The target was a HIT domain-containing protein from Bacillota, and the sequence used may represent one domain of it. Its binding site was a mostly helical surface, bordered by a short loop and a strand.

Target sequence: MGFKDFMNNQWPDQCMGCSVGKGDMLPPGGIIYGTENFVLHQDPDVPLSGFLIVAAKNHIRSIAELTLEESTELFQLVYKARVAMKEVCGINEVTIIQEERSGHFHLWLLPRYQWMNDKFGNSLNNIREIMNYSKENLKTENDIDAVLLAVEKLREAFN

Starting 63-residue minibinder: GFFDFFDDDDFDLRAFASELFGMDEDDVPEDILFLLGTFLYMLRNRFGFSPEEAKEYARRVFR

Target Phe75, Val78 and Tyr79 formed the hydrophobic centre of the site, with Ala64 and Leu68 toward one end and Arg82 toward the other. The starting binder laid helix 2 along this surface, supported by helix 3 and by Phe21 of helix 1. All structures and binding outcomes were predicted in silico, not measured. Each trial made substitutions in the best binder so far, termed the template.

Trial 1 combined I32L and V61A, and predicted binding was improved. In helix 2, Leu32 lay against target Tyr79 and Arg82, as isoleucine had. In helix 3, Ala61 gave up valine's packing with target Thr72 and Gln76 but kept the backbone hydrogen bond to Gln76. The contacts did not explain the gain, and both substitutions were carried forward.

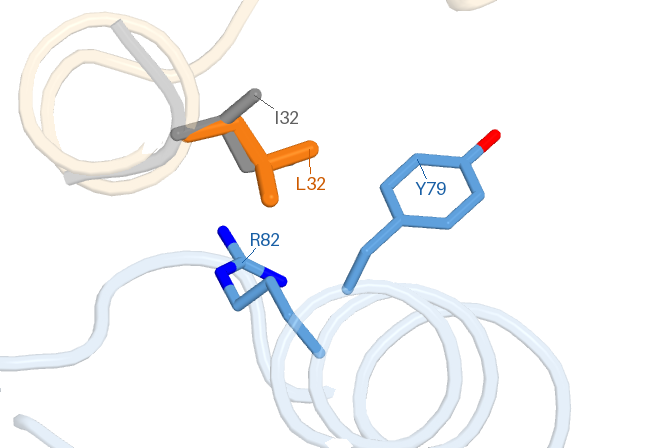
I32L is shown with the old side chain in gray, the new one in orange, and target Tyr79 and Arg82 in blue. In every panel, a dashed line is a polar contact in that particular model; the text goes by what most predictions agree on, which may be fewer bonds.

In trial 2, F21N with F49Y was expected to reduce affinity greatly. Binder Phe21 had rested on target Tyr79, and the binder's loop residue Phe49 on target Leu68. The variant could not be placed reliably and was discarded. Added polarity may have been unsuitable at either hydrophobic contact.

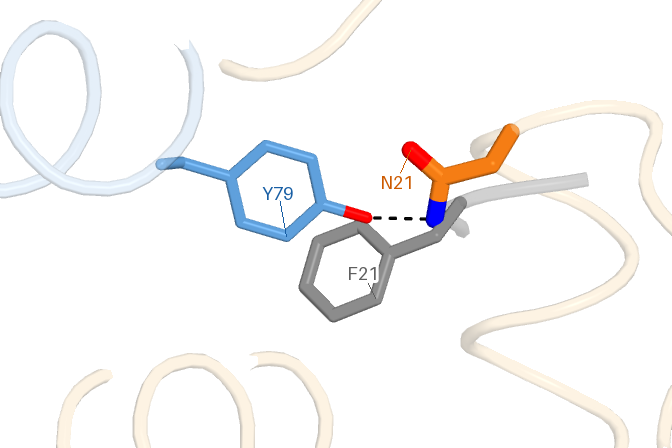
F21N is shown beside target Tyr79.

Trial 3 introduced F21R, F39K and M42E, which sharply reduced predicted binding. In the template, Phe21 met target Tyr79, while on helix 2 Phe39 covered target Thr72 and Phe75, and Met42 touched target Ile63 and Phe75. No dependable binding mode emerged, plausibly because burying charges against a largely nonpolar surface is costly. The template was kept.

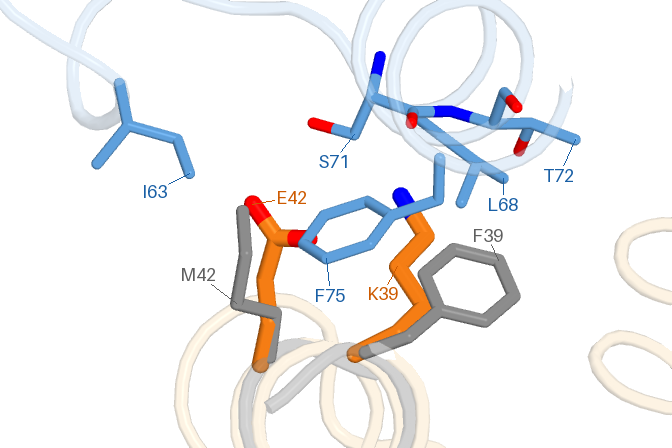
F39K and M42E, with the variant laid onto the template's pose, are shown near target Ile63, Leu68, Ser71, Thr72 and Phe75.

F34E, tested alone in trial 4, was expected to enhance affinity. Neither residue at this helix 2 position made a persistent target contact, so the effect was presumably indirect, perhaps through charge or the removal of an unneeded hydrophobic group. Glu34 entered the template.

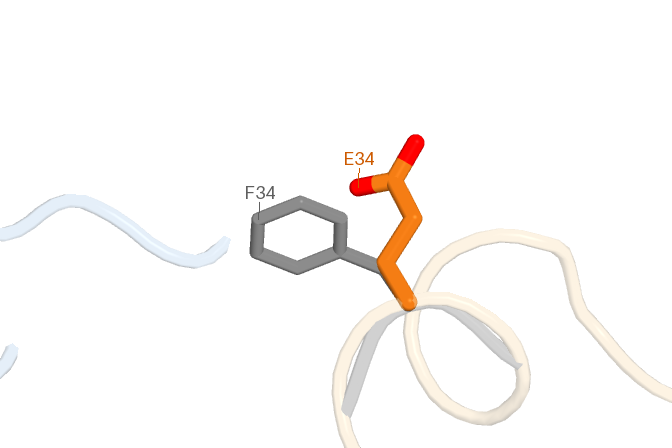
F34E is shown with no target residue close enough to be drawn.

With D10G, M42L and R63A in trial 5, predicted binding was essentially unchanged, and the template stood. Leu42 preserved methionine's hydrophobic contacts with target Ile63 and Phe75. Binder loop positions 10 and 63 had no lasting contact before or after.

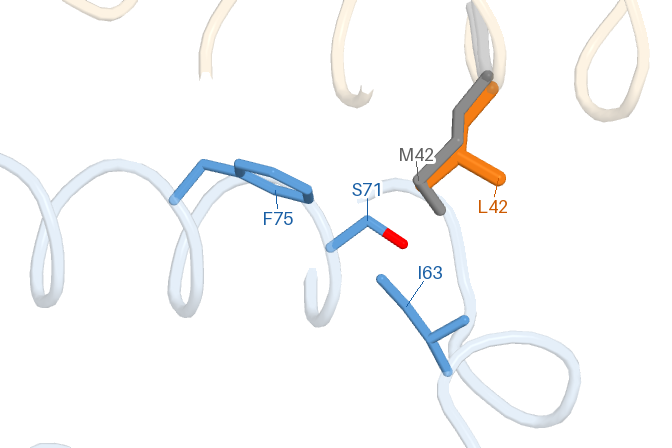
M42L is shown with target Ile63, Ser71 and Phe75.

Trial 6 tested L32Y, R46F and F47L, and predicted binding was greatly reduced. On helix 2, Arg46 had hydrogen-bonded to the backbone of target Ile63, Ala64 and Leu66, which a phenylalanine side chain cannot do. Binder Phe47 had covered target Thr67, Leu68 and Ser71, and Leu32 had adjoined target Tyr79 and Arg82. The rejected variant gave no reliable complex, leaving each substitution's share unresolved.

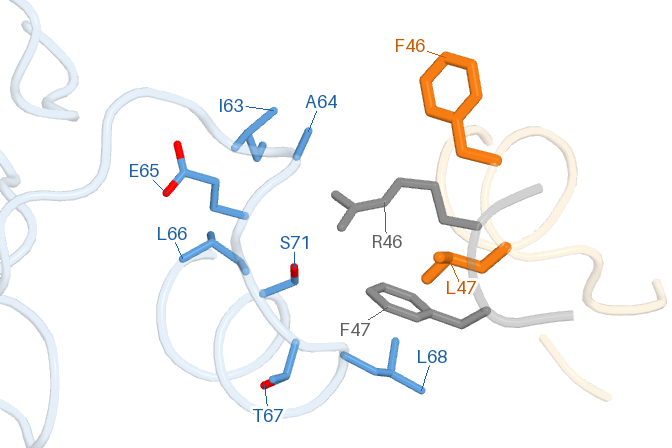
R46F and F47L are shown with target Ile63 through Leu68 and Ser71.

In trial 7, F47V and Y57W were expected to reduce affinity substantially and were not retained. Val47 reached target Leu68 but no longer Thr67 or Ser71. On helix 3, Trp57 kept tyrosine's contact with target Leu68 and a hydrogen bond to Thr72, but lost the packing against Thr72. These losses apparently outweighed new packing between binder Ala61 and target Gln76.

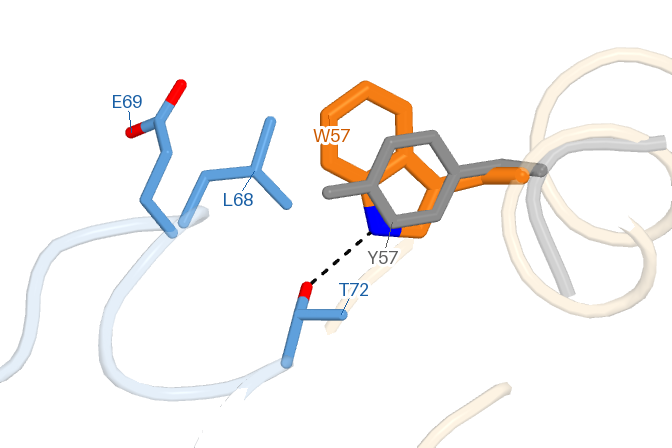
Y57W is shown beside target Leu68, Glu69 and Thr72.

Trial 8 brought together L43I, R46E and A61G; predicted binding was again far lower, and the template remained. Leu43 of helix 2 had only grazed target Leu68, and Ala61 had bonded through its backbone to target Gln76. The variant's placement was uncertain, but glutamate cannot replace Arg46 as a hydrogen bond donor to the target backbone, and glycine may have loosened helix 3.

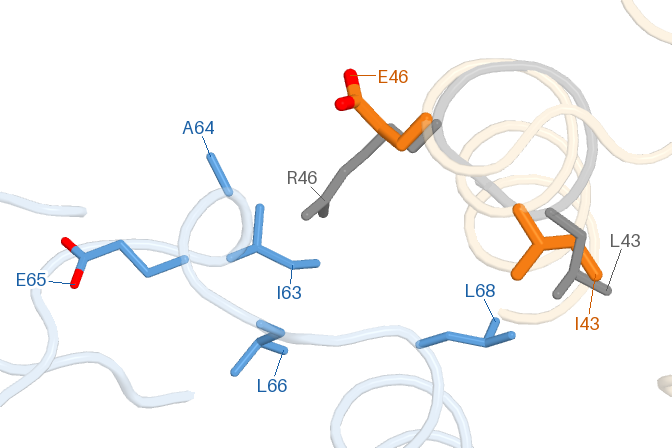
R46E and L43I are shown with target Ile63, Ala64, Glu65, Leu66 and Leu68.

L20V, D24E and D31S, in trial 9, improved predicted binding. On helix 2, Asp31 had formed a salt bridge with target Arg82 and packed against Arg82, Val94 and Ile96. The smaller, neutral Ser31 hydrogen-bonded to Arg82 and still touched Ile96. Binder positions 20 (helix 1) and 24 (a loop) made no persistent contact in either form. No single substitution could be credited, and all three joined the template.

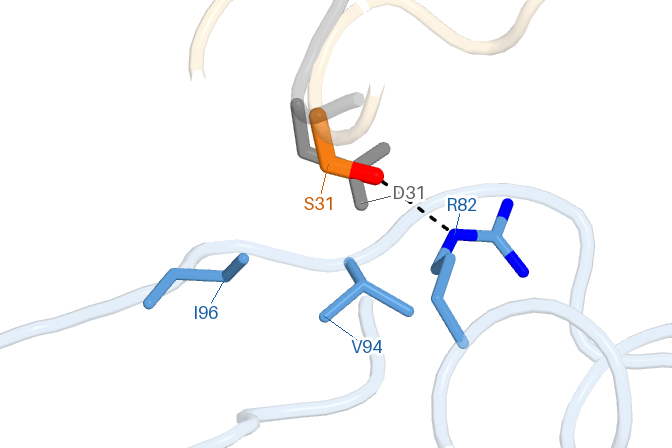
D31S is shown with target Arg82, Val94 and Ile96.

Trial 10 made F21M, L32E and L43M, a set expected to reduce affinity greatly. Met21 still met target Tyr79, Met43 packed more fully against target Leu68, and Glu32 kept leucine's contacts while adding a salt bridge to target Arg82. However, binder Pro29 lost its contact with Arg82, and Ser31 its contact with target Ile96. The salt bridge may not have repaid the cost of a charge in a packed position, and the set was dropped.

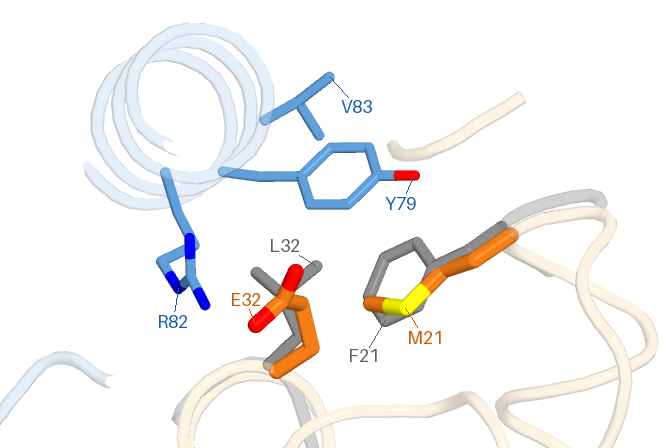
L32E and F21M are shown with target Tyr79, Arg82 and Val83.

After R46W and A61L in trial 11, predicted binding was reduced, so neither was adopted. Trp46 lay against target Ile63 and Ala64 without arginine's hydrogen bonds to their backbone. Leu61 kept the backbone bond to target Gln76 and reached target Thr72, while binder Phe39 gained contact with target Ser71. Extra packing seemingly did not make up for the lost polar bonds.

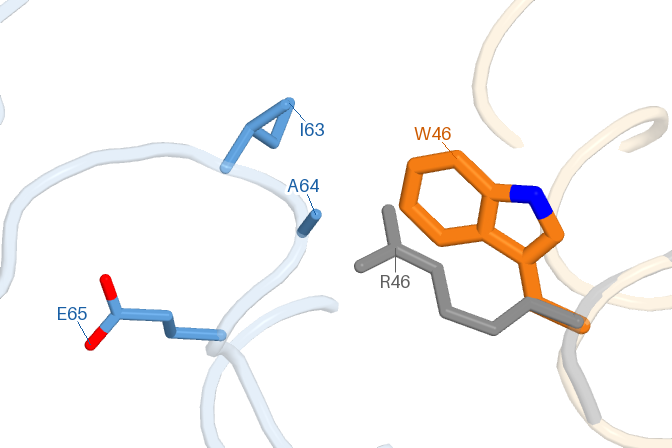
R46W is shown beside target Ile63, Ala64 and Glu65.

Trial 12 applied L35A, F39D and Y57F, and predicted binding fell steeply. Leu35 of helix 2 had nestled among target Phe75, Val78 and Tyr79. The substitutions shortened that side chain, put a charge where Phe39 had met target Phe75, and removed the Tyr57 hydroxyl, the likely hydrogen bond partner of target Thr72. Any of these could explain why no credible complex was obtained. The template was kept.

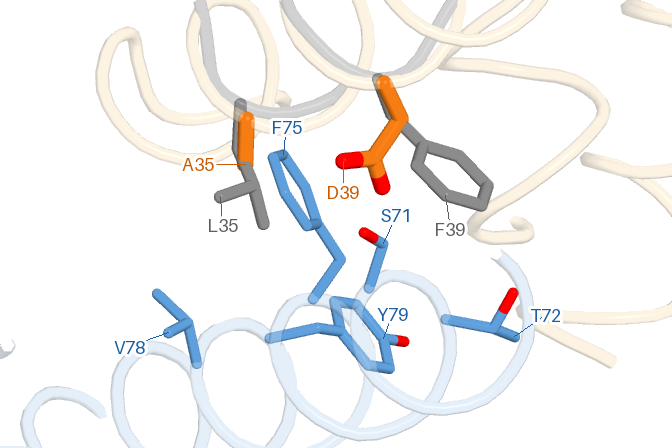
L35A and F39D, with the variant laid onto the template's pose, are shown near target Ser71, Thr72, Phe75, Val78 and Tyr79.

In trial 13, M42L with R63A was expected to leave affinity about the same, and the pair was not adopted. Leu42 maintained packing with target Ile63 and Phe75, although binder Arg46 lost its bond to the Ile63 backbone. The binder's own residue 63 still had no stable contact.

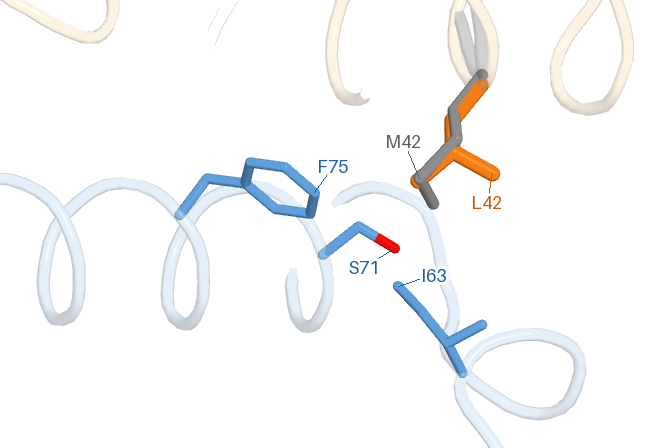
M42L is shown near target Ile63, Ser71 and Phe75.

Trial 14 tested F47L alone, and predicted binding was greatly reduced. Like valine earlier, Leu47 touched target Leu68 but not Thr67 or Ser71, and binder Arg46 lost its bond to target Ile63. That bond had been lost without penalty in trial 13, so the missing reach of the aromatic ring was the likelier cause. Phe47 stayed.

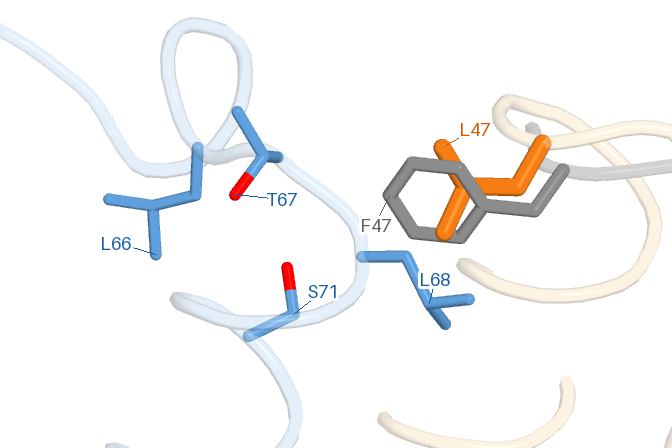
F47L is shown with target Leu66, Thr67, Leu68 and Ser71.

G37A, T38S and M42L, all in helix 2, left predicted binding much as before in trial 15. Position 37 made no persistent contact either way, Ser38 met target Phe75 as threonine had, and Leu42 only brushed target Ile63, Ser71 and Phe75. Modest changes here appeared tolerable, but none was carried forward.

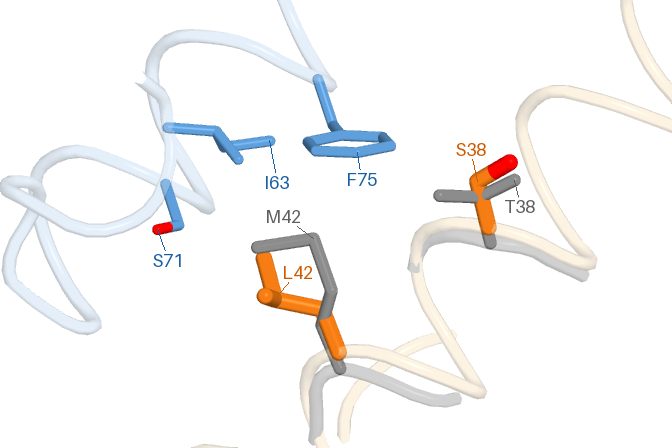
M42L and T38S are shown with target Ile63, Ser71 and Phe75.

Trial 16 comprised L35F, F49L and A61I, which were expected to reduce affinity markedly. Phe35 kept target Phe75 and Val78 but exchanged Tyr79 for Leu74 and Leu107, while Leu49 lost phenylalanine's hold on target Leu68. Ile61 added packing with target Thr72 and Gln76, as did Phe39 with target Ser71. The new contacts were apparently poor replacements for the old, and the variant was set aside.

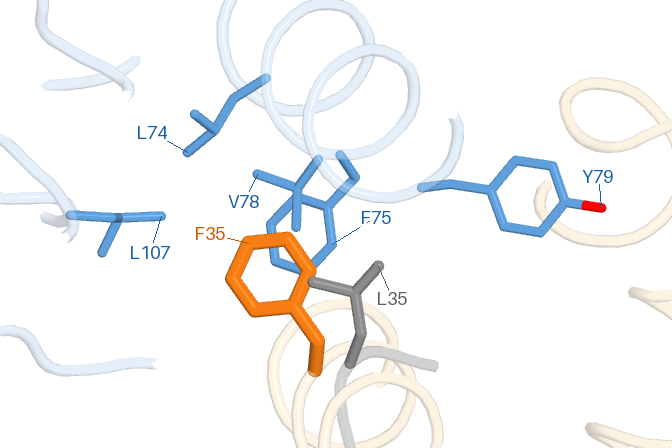
L35F is shown among target Leu74, Phe75, Val78, Tyr79 and Leu107.

With S31D, R46Q and R60E in trial 17, predicted binding was about unchanged, and the template stood. Asp31 restored the salt bridge to target Arg82, and position 60 of helix 3 remained without a stable contact. Gln46 hydrogen-bonded to the backbone of target Ala64 and Leu66, where arginine had engaged Ile63 and Ala64. This suggested that donating hydrogen bonds mattered more there than positive charge.

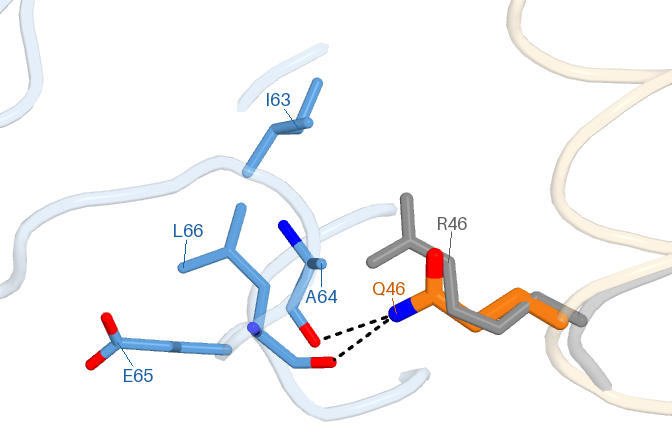
R46Q is shown with target Ile63, Ala64, Glu65 and Leu66.

Trial 18 combined D10G, M42L and P51A, with no appreciable change in expected affinity. Leu42 took over methionine's contacts with target Ile63 and Phe75, while binder positions 10 and 51 (helix 3) engaged the target steadily in neither design. The template was retained.

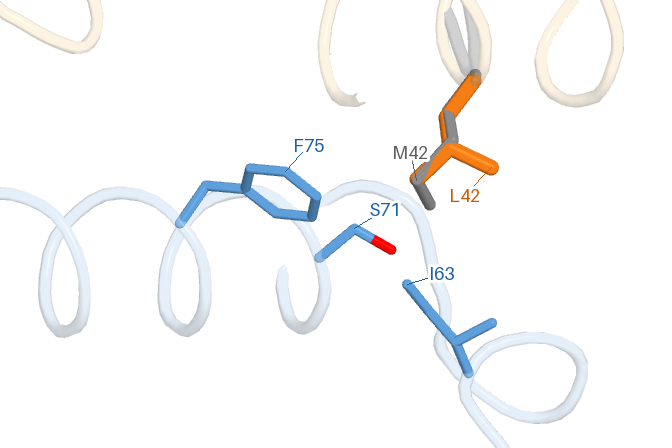
M42L is shown alongside target Ile63, Ser71 and Phe75.

In trial 19, M42L by itself left predicted binding essentially unchanged and was not adopted. Packing with target Ile63 and Phe75 persisted, although binder Arg46 lost its bond to the Ile63 backbone. The two hydrophobic side chains thus appeared interchangeable.

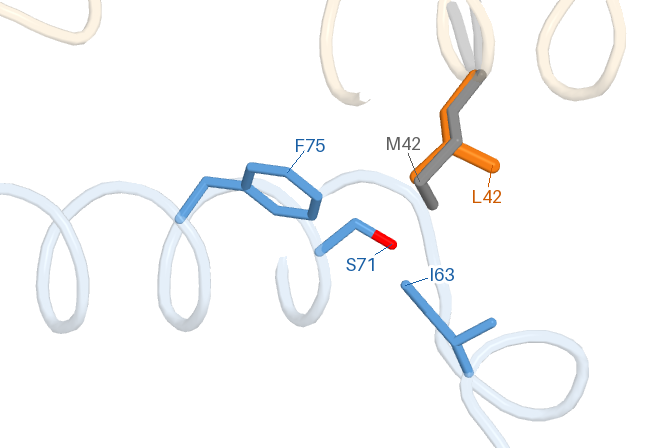
M42L is shown next to target Ile63, Ser71 and Phe75.

The best design was the template established in trial 9, carrying L20V, D24E, D31S, I32L, F34E and V61A. Its predicted binding was greatly improved over the start, and its interface was modelled with confidence.

Final sequence: GFFDFFDDDDFDLRAFASEVFGMEEDDVPESLLELLGTFLYMLRNRFGFSPEEAKEYARRAFR

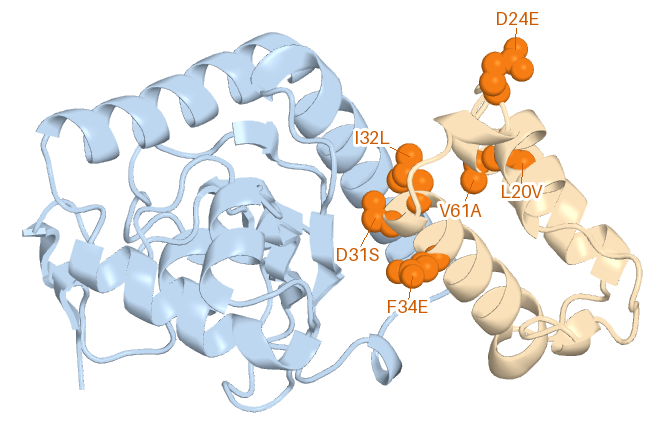
The whole final complex is shown with the target in pale blue, the binder in pale orange, and side chains that differ from the start as orange spheres.

Overall, the predictions favored a hydrophobic binder face, with Phe21, Leu32, Leu35, Phe39, Phe62 and either methionine or leucine at 42 covering the region around target Phe75 and Tyr79. Near target Leu68 they favored the aromatic binder residues Phe47, Phe49 and Tyr57, although only Phe47 was tested in isolation. The preferred polar contacts came from arginine or glutamine at binder position 46 to the target backbone, and from serine or aspartate at 31 to target Arg82. Alanine sufficed at binder position 61, which bonded through its backbone, and glutamate was preferred to phenylalanine at 34. The clearest change to avoid was a smaller aliphatic residue at 47. On the evidence of combined substitutions, the predictions also disfavored charges in the hydrophobic face, a smaller or bulkier residue at 35, and aromatic or acidic residues at 46.